Target, a nucleotidyltransferase domain-containing protein from Eubacteriales: MDTNVLNELVEGILDIFNTQVIRIVLYGSYAKGTNTSESDVDVALLLNGNLNERTEDKLPDLVVDLNLKYDKVFSVIDIDYAFFLMRK

Starting binder, a nanobody (VHH) of 122 residues: EVQLQASGGGLVQAGGSLRLSCAASGSDVRFFESAWYRQSPGKERELVAKSSRGKTYLADSVKGRFTISNDAAKNTVDLQMNSLKPEDTAVYYCNALVADPGSPRFEYDRVWGQGTQVTVSS

A model of the two together, with the target as the first chain:
Amino acid sequence: MDTNVLNELVEGILDIFNTQVIRIVLYGSYAKGTNTSESDVDVALLLNGNLNERTEDKLPDLVVDLNLKYDKVFSVIDIDYAFFLMRK
Amino acid sequence: EVQLQASGGGLVQAGGSLRLSCAASGSDVRFFESAWYRQSPGKERELVAKSSRGKTYLADSVKGRFTISNDAAKNTVDLQMNSLKPEDTAVYYCNALVADPGSPRFEYDRVWGQGTQVTVSS
């Protein structure tokens, strides 16, 4: 996969969430190298803290923009790190 | 697991210079985003400088005096601090979003370093 595309996604995420970003992980077929041109690009985003009203739409908007720019389907899921830590 | 180590702090006279370095543990660690923060007693930690893929940000209070750079040979992120003022006295922390280019997983982890004390006397 072109690392420039992934880097642009990561930069956009950092512009939105800044230090709330704890981890960004590519998973699914792209991570395993089993992807096709029609495969989704699956990304997990581990965040510290909750989204607020000003940031709720920014992640979907970023994803839509990148999907159009690169003719891809990015699938980004966000995980609350504080909630993750409180699980046993 | 990547760890960050900040170094280069110390006591310096006003008008002097210091160079802080932030080194990652392990080999071949790549900095995607790196930043320096500082915290004075009783105050919140504040962003001083940030670098992301060749783009840089400097807080207004340090523009023209501080420079953030990557040193690829040493695998460090450096903060050059010139024309230091007593108000620059703080514990300085590095923070980075790091990736190991040898990893088969494309994973970026945010890591904080331990602080290094900078004291600027008048």

The site combined a helix face, carrying target Asn7, Val10, Glu11 and Leu14, with a loop and a strand running from Asn18 to Leu26. Binder Phe32 and Glu33 in CDR1, Arg53 in CDR2 and Leu97 in CDR3 met the helix. Further along CDR3, binder Phe106, Tyr108 and Arg110 made backbone hydrogen bonds with target Leu26, Ile24 and Ile22, respectively, as neighbouring strands do in a sheet.

All structures and outcomes here came from computational prediction, and none was measured in an experiment. Residues are numbered sequentially along each chain, without an antibody numbering scheme.

## Trial 1: Position 97

Changing binder Leu97 to Gln was predicted to be damaging. The leucine had rested against target Leu14, and the variant could not be placed on the target with confidence. A polar amide was probably a poor partner for that hydrocarbon side chain. The starting sequence remained the working design.

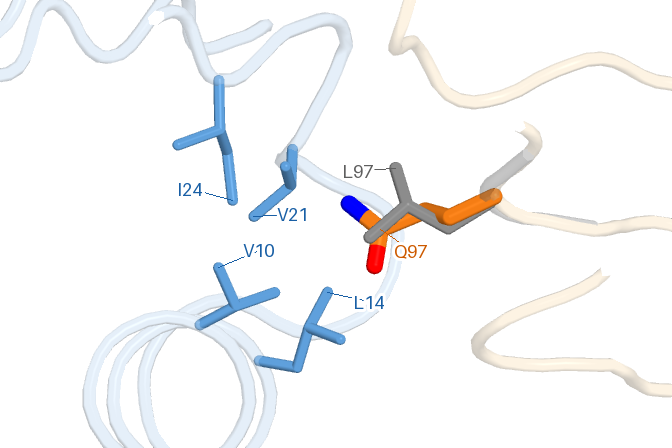
Leu97 to Gln, laid onto the earlier pose near target Val10 and Leu14, with the old side chain gray, the new one orange and target residues blue. In every panel, a dashed line is a polar contact in that particular model; only those that persist from model to model count as bonds in the text.

## Trial 2: Position 32

In CDR1, Phe32 to Tyr was predicted to be damaging and was dropped. The phenyl ring had lain against target Asn7, Val10, Glu11 and Leu14, whereas the variant had no reliable binding arrangement. Tyrosine adds only a hydroxyl, which may have lacked room or a hydrogen-bond partner there.

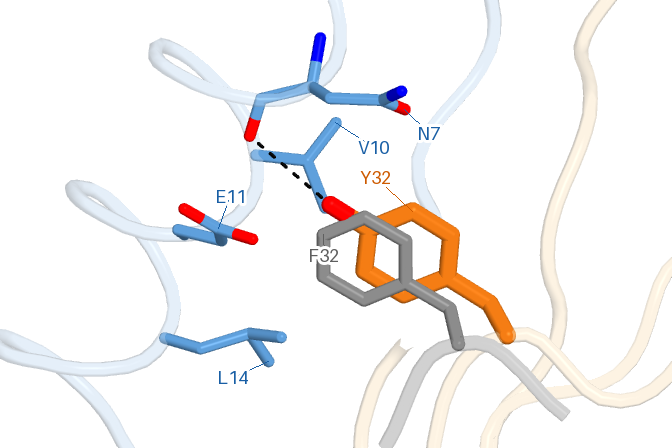
Phe32 to Tyr, beside target Asn7, Val10, Glu11 and Leu14.

## Trial 3: Positions 53, 107, 109 and 110

Together, binder Arg53 to Asn, Glu107 to Asp, Asp109 to Ile and Arg110 to Gly were predicted to be damaging. Arg53 had formed a salt bridge with target Glu11, both acidic residues had paired with target Arg23, and Arg110 had hydrogen-bonded to the target loop. Disturbing so much polar chemistry plausibly explained the variant's uncertain placement, but no single edit could be blamed. None was kept.

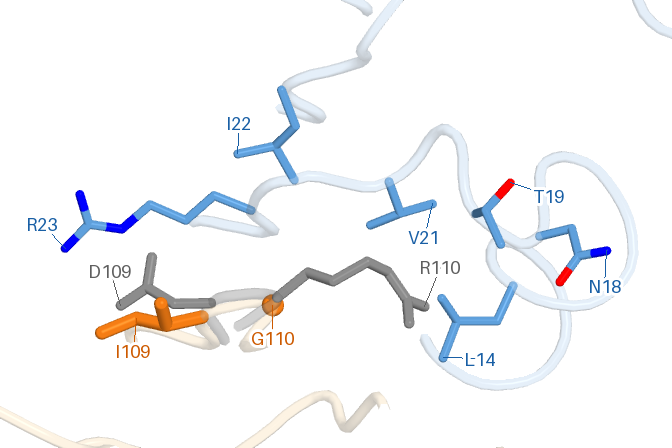
Arg110 to Gly and Asp109 to Ile, near target Asn18, Val21, Ile22 and Arg23.

## Trial 4: Position 106

The CDR3 edit Phe106 to Ile was predicted to be advantageous and entered the working design. Phenylalanine had touched target Leu6 and Leu26. Isoleucine gave up Leu6 but retained the packing and backbone hydrogen bond with Leu26. No added contact explained the gain, though a beta-branched residue may have favored the extended backbone needed for strand pairing.

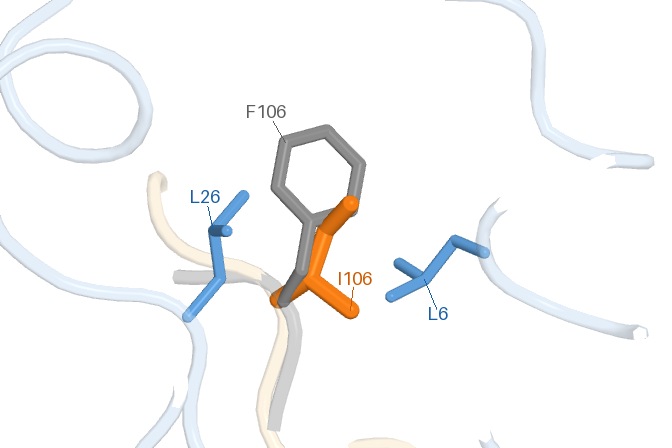
Phe106 to Ile, with target Leu6 and Leu26.

## Trial 5: Position 108

Binder Tyr108 to Phe was predicted to be severely damaging, so tyrosine stayed. In the working design it had packed against target Val10 and Ile24 and paired with the Ile24 backbone. Phenylalanine could in principle do the same, yet no dependable complex emerged. Those contacts did not explain the loss, although the result suggested that the side chain's polar tip mattered.

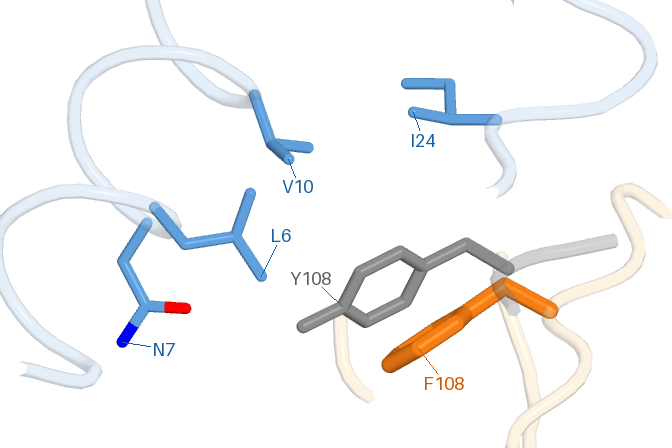
Tyr108 to Phe, laid onto the earlier pose beside target Leu6, Asn7, Val10 and Ile24.

## Trial 6: Positions 32 and 97

Combining binder Phe32 to Tyr with Leu97 to His was predicted to be highly damaging, and both edits were discarded. The original residues had shared target Leu14, and without them the binder's position was unclear. Tyr32 had already fared badly alone. Histidine may have added unwelcome polarity to the same patch, but its effect was not isolated.

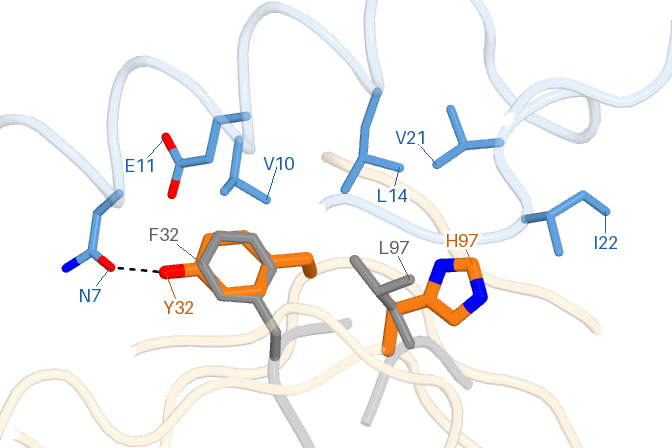
Phe32 to Tyr and Leu97 to His, around target Asn7, Val10, Glu11 and Leu14.

## Trial 7: Position 33

The prediction for Glu33 to Val, in CDR1, was that it would be damaging. Glutamate had leaned on target Leu14, while the valine variant had no trustworthy placement. A hydrophobic neighbour does not guarantee that a hydrophobic replacement will fit, and the shorter, branched valine perhaps lacked the reach. Glu33 was retained.

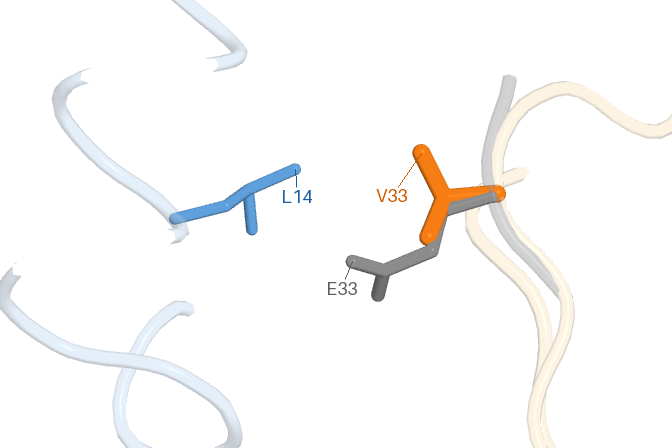
Glu33 to Val, laid onto the earlier pose next to target Leu14.

## Trial 8: Position 110

Near the end of CDR3, Arg110 to Tyr was predicted to be strongly damaging and was set aside. Besides pairing with the strand, arginine had hydrogen-bonded to the backbone of target Asn18 and Val21 and packed against Thr19, Val21 and Ile22. The variant's pose was unresolved. A rigid ring probably could not present a hydrogen-bond donor to that loop in the same way.

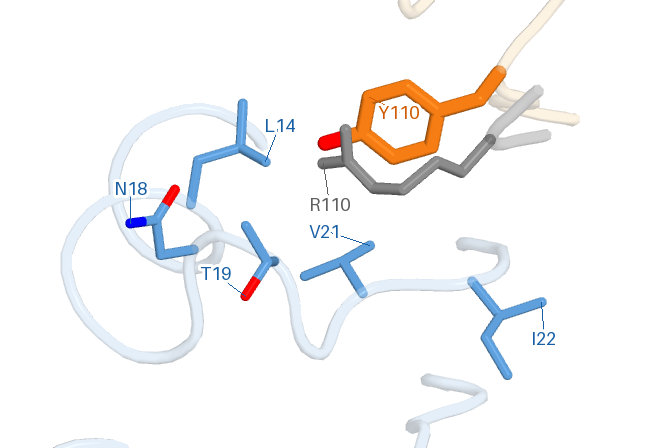
Arg110 to Tyr, among target Asn18, Thr19, Val21 and Ile22.

## Trial 9: Position 32

Changing binder Phe32 to Asn was predicted to be very damaging. The ring had covered the target helix from Asn7 to Leu14, and the variant gave no convincing complex. A small amide presumably could not replace that broad nonpolar surface. Phenylalanine stayed, having now fared better than both a larger and a smaller polar residue.

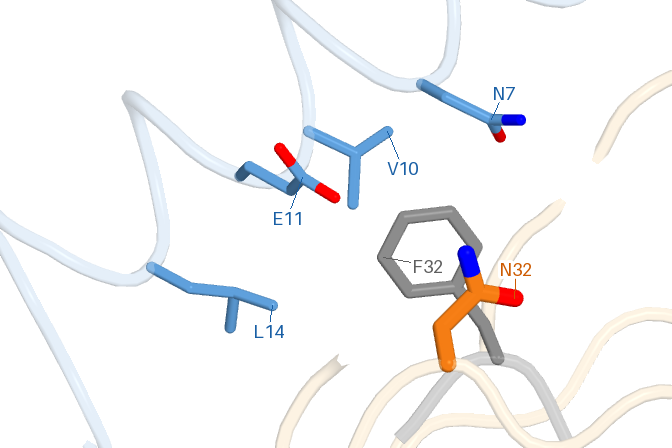
Phe32 to Asn, facing target Asn7, Val10, Glu11 and Leu14.

## Trial 10: Position 110

Binder Arg110 to Asn was predicted to be tolerated, with essentially no change. Asparagine lost the contacts with target Asn18 and Thr19 but still hydrogen-bonded to the Val21 backbone, packed against Val21 and Ile22, and paired with the Ile22 backbone. This suggested that a suitably placed donor mattered more than positive charge. With nothing gained, the working design kept arginine.

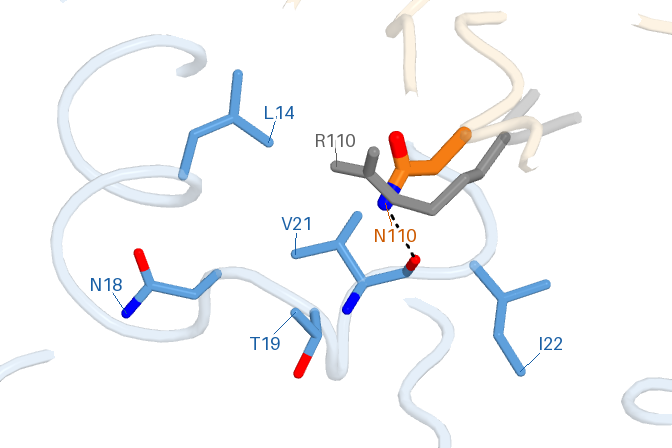
Arg110 to Asn, with target Asn18, Thr19, Val21 and Ile22.

## Trial 11: Positions 33, 52, 97 and 105

As a set, binder Glu33 to Tyr, Ser52 to Tyr, Leu97 to Thr and Arg105 to Tyr were predicted to be severely damaging. Glu33 and Leu97 had packed against target Leu14, while Ser52 had only grazed target Glu11, and Arg105 target Val25. The variant could not be positioned reliably and was dropped. Crowding by the new rings or poorer packing at Leu14 could each have contributed.

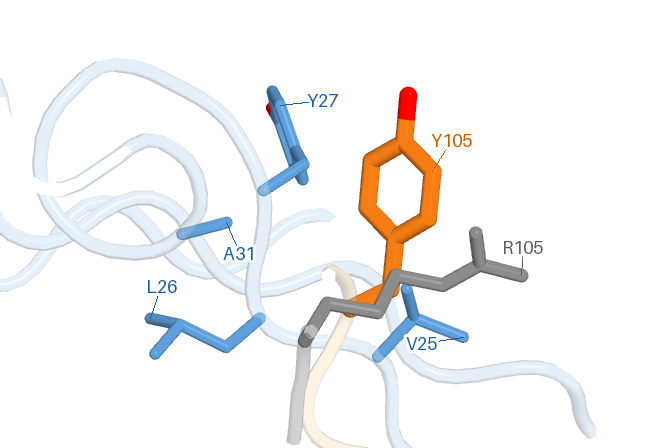
Arg105 to Tyr, near target Val25, Leu26, Tyr27 and Ala31.

## Trial 12: Position 108

In CDR3, Tyr108 to Arg was predicted to be tolerated, coming out about level with the working design. Arginine preserved the packing against target Val10 and Ile24 and the backbone bond to Ile24. Like tyrosine, and unlike phenylalanine, it has a nonpolar stretch ending in a polar group, which may explain why it fitted.

Elsewhere, binder Arg105 gained a backbone bond with target Leu26 and contact with Ala31, and binder Ile106 reached target Arg23. In exchange, binder Phe32 lost target Asn7 and Val10, and binder Glu33 lost target Leu14. These shifts seemed to cancel, and Tyr108 stayed.

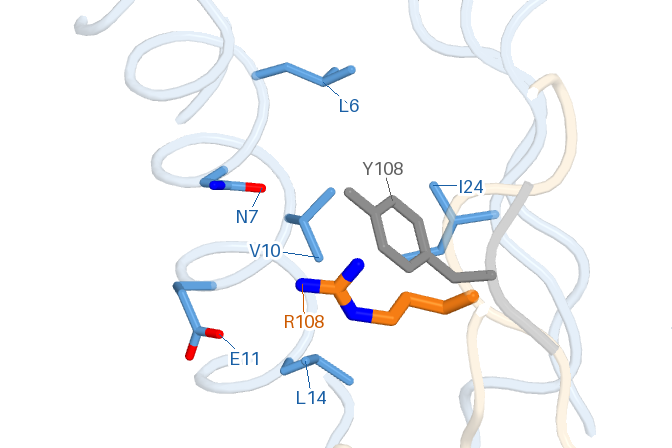
Tyr108 to Arg, beside target Asn7, Val10, Glu11 and Ile24.

## Trial 13: Positions 54 and 97

Gly54 to Thr in CDR2 and Leu97 to Ile in CDR3 were jointly predicted to be advantageous, and both were carried forward. Glycine had made no consistent contact, whereas threonine brushed target Glu11. Isoleucine maintained the hydrophobic contact with target Leu14 using a different shape. Either edit, or both, could have supplied the benefit.

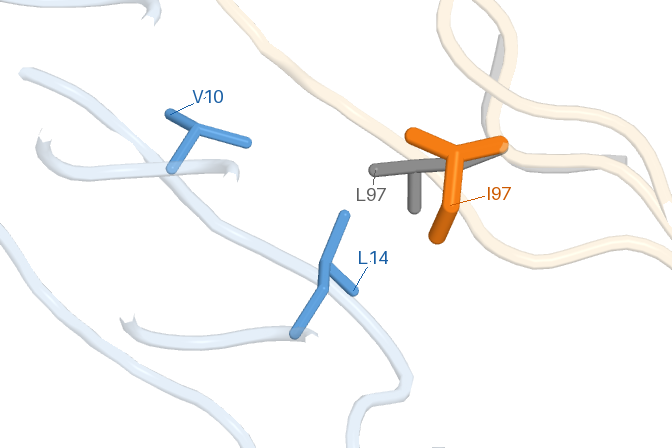
Leu97 to Ile, with target Val10 and Leu14.

## Trial 14: Positions 32, 52, 54 and 108

The combination of binder Phe32 to Leu, Ser52 to Gly, Thr54 to Asn and Tyr108 to Leu was predicted to be highly damaging. Phe32 had covered the helix face, and Tyr108 had contacted target Leu6, Val10 and Ile24, while the CDR2 residues had made little or no contact. Losing both rings was a plausible but unproven reason why no clear binding mode remained. The working design was unchanged.

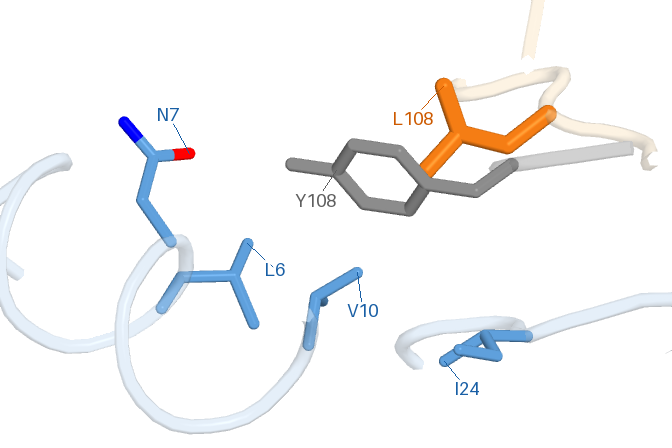
Tyr108 to Leu, laid onto the earlier pose near target Leu6, Asn7, Val10 and Ile24.

## Trial 15: Position 104

Changing Pro104 to Asn in CDR3 was predicted to be advantageous, and the edit was adopted. Proline had had no lasting contact with the target. Asparagine lightly touched target Ala31 and Lys32, and neighbouring binder Arg105 now packed against target Val25. Because the asparagine's own contacts were slight, the gain may have come from freeing the backbone of proline's constraint.

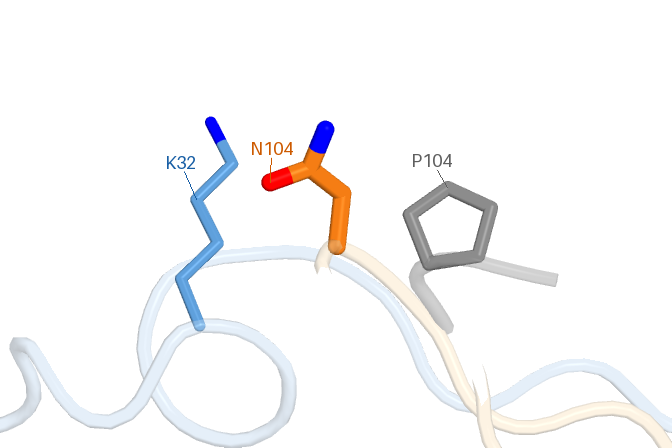
Pro104 to Asn, with the old binder laid onto the new pose beside target Lys32.

## Trial 16: Positions 106, 108, 109 and 110

Made together, binder Ile106 to Leu, Tyr108 to Trp, Asp109 to Leu and Arg110 to Tyr were predicted to be strongly damaging. The old residues had supplied the backbone pairing with target Leu26, Ile24 and Ile22 and a salt bridge to Arg23. The variant lacked a credible pose and was not kept. Tyr110 had been very harmful alone and might have sufficed, so the other edits could not be judged individually.

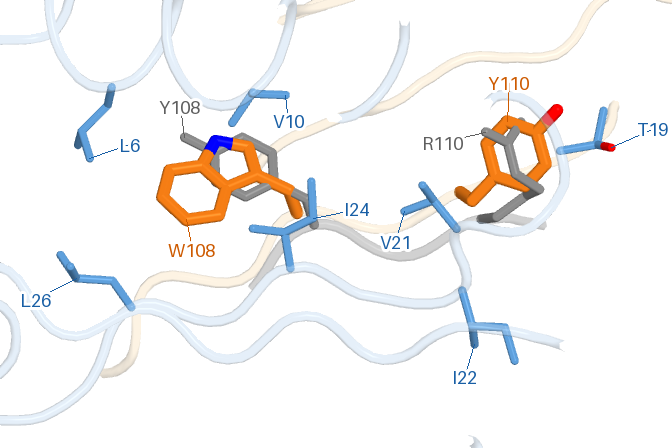
Tyr108 to Trp and Arg110 to Tyr, near target Val10, Thr19, Val21, Ile22 and Ile24.

## Trial 17: Positions 52, 103, 105 and 107

Binder Ser52 to Thr, Ser103 to Pro, Arg105 to Ser and Glu107 to Val were predicted to be advantageous as a group, and all joined the working design. Thr52 hydrogen-bonded to target Glu11, where serine had had no regular contact. Pro103 skimmed target Lys32 as well as Ala31. Ser105 traded arginine's packing against target Val25 and Tyr27 for glancing contacts with Val25, Leu26 and Ala31.

Val107 gave up a salt bridge to target Arg23 but packed against Arg23 and Val25, while binder Asp109 kept its own bridge and gained packing on Arg23. The new hydrogen bond and a strand-favoring valine were plausible contributors, though neither was tested alone.

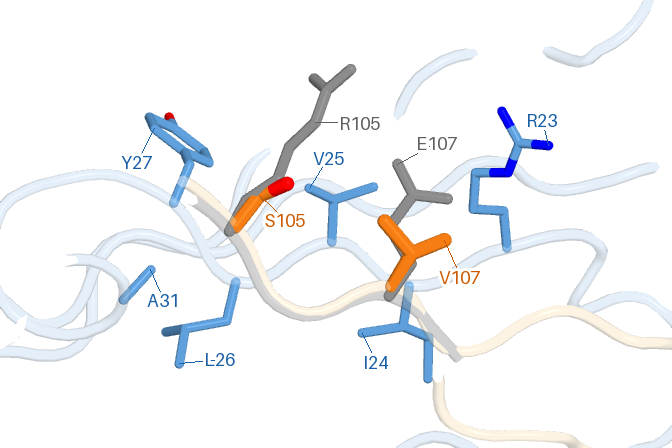
Glu107 to Val and Arg105 to Ser, along target Arg23, Val25, Leu26, Tyr27 and Ala31.

## The resulting design

The best design overall, predicted to be a large improvement on the start, was: EVQLQASGGGLVQAGGSLRLSCAASGSDVRFFESAWYRQSPGKERELVAKSTRTKTYLADSVKGRFTISNDAAKNTVDLQMNSLKPEDTAVYYCNAIVADPGPNSIVYDRVWGQGTQVTVSS

Its interface was modelled with confidence. In it, binder Thr54 hydrogen-bonded to target Glu11 through both backbone and side chain, and binder Asn104 packed against target Lys32.

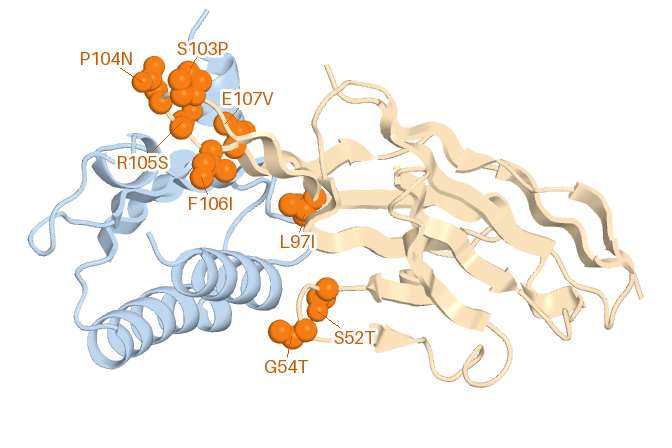
The whole final complex, with the target pale blue, the binder pale orange and side chains that differ from the start shown as orange spheres.

The predictions favored a binder whose CDR3 paired with the target strand through positions 106, 108 and 110. Isoleucine was preferred to phenylalanine at 106. Position 108 accepted a long side chain with a polar tip, Tyr or Arg, and position 110 accepted a donor able to reach the target Val21 backbone, Arg or Asn. Between them, binder Val107 and Asp109 offered target Arg23 both packing and an opposite charge.

On the helix, the predictions favored binder Phe32 across the face, with Glu33 and an aliphatic Leu or Ile at 97 against target Leu14. The best design surrounded target Glu11 with polar partners, binder Thr52, Arg53 and Thr54. The clearest edits to avoid, each predicted to be damaging on its own, were Tyr or Asn at binder position 32, Val at 33, Gln at 97, Phe at 108 and Tyr at 110.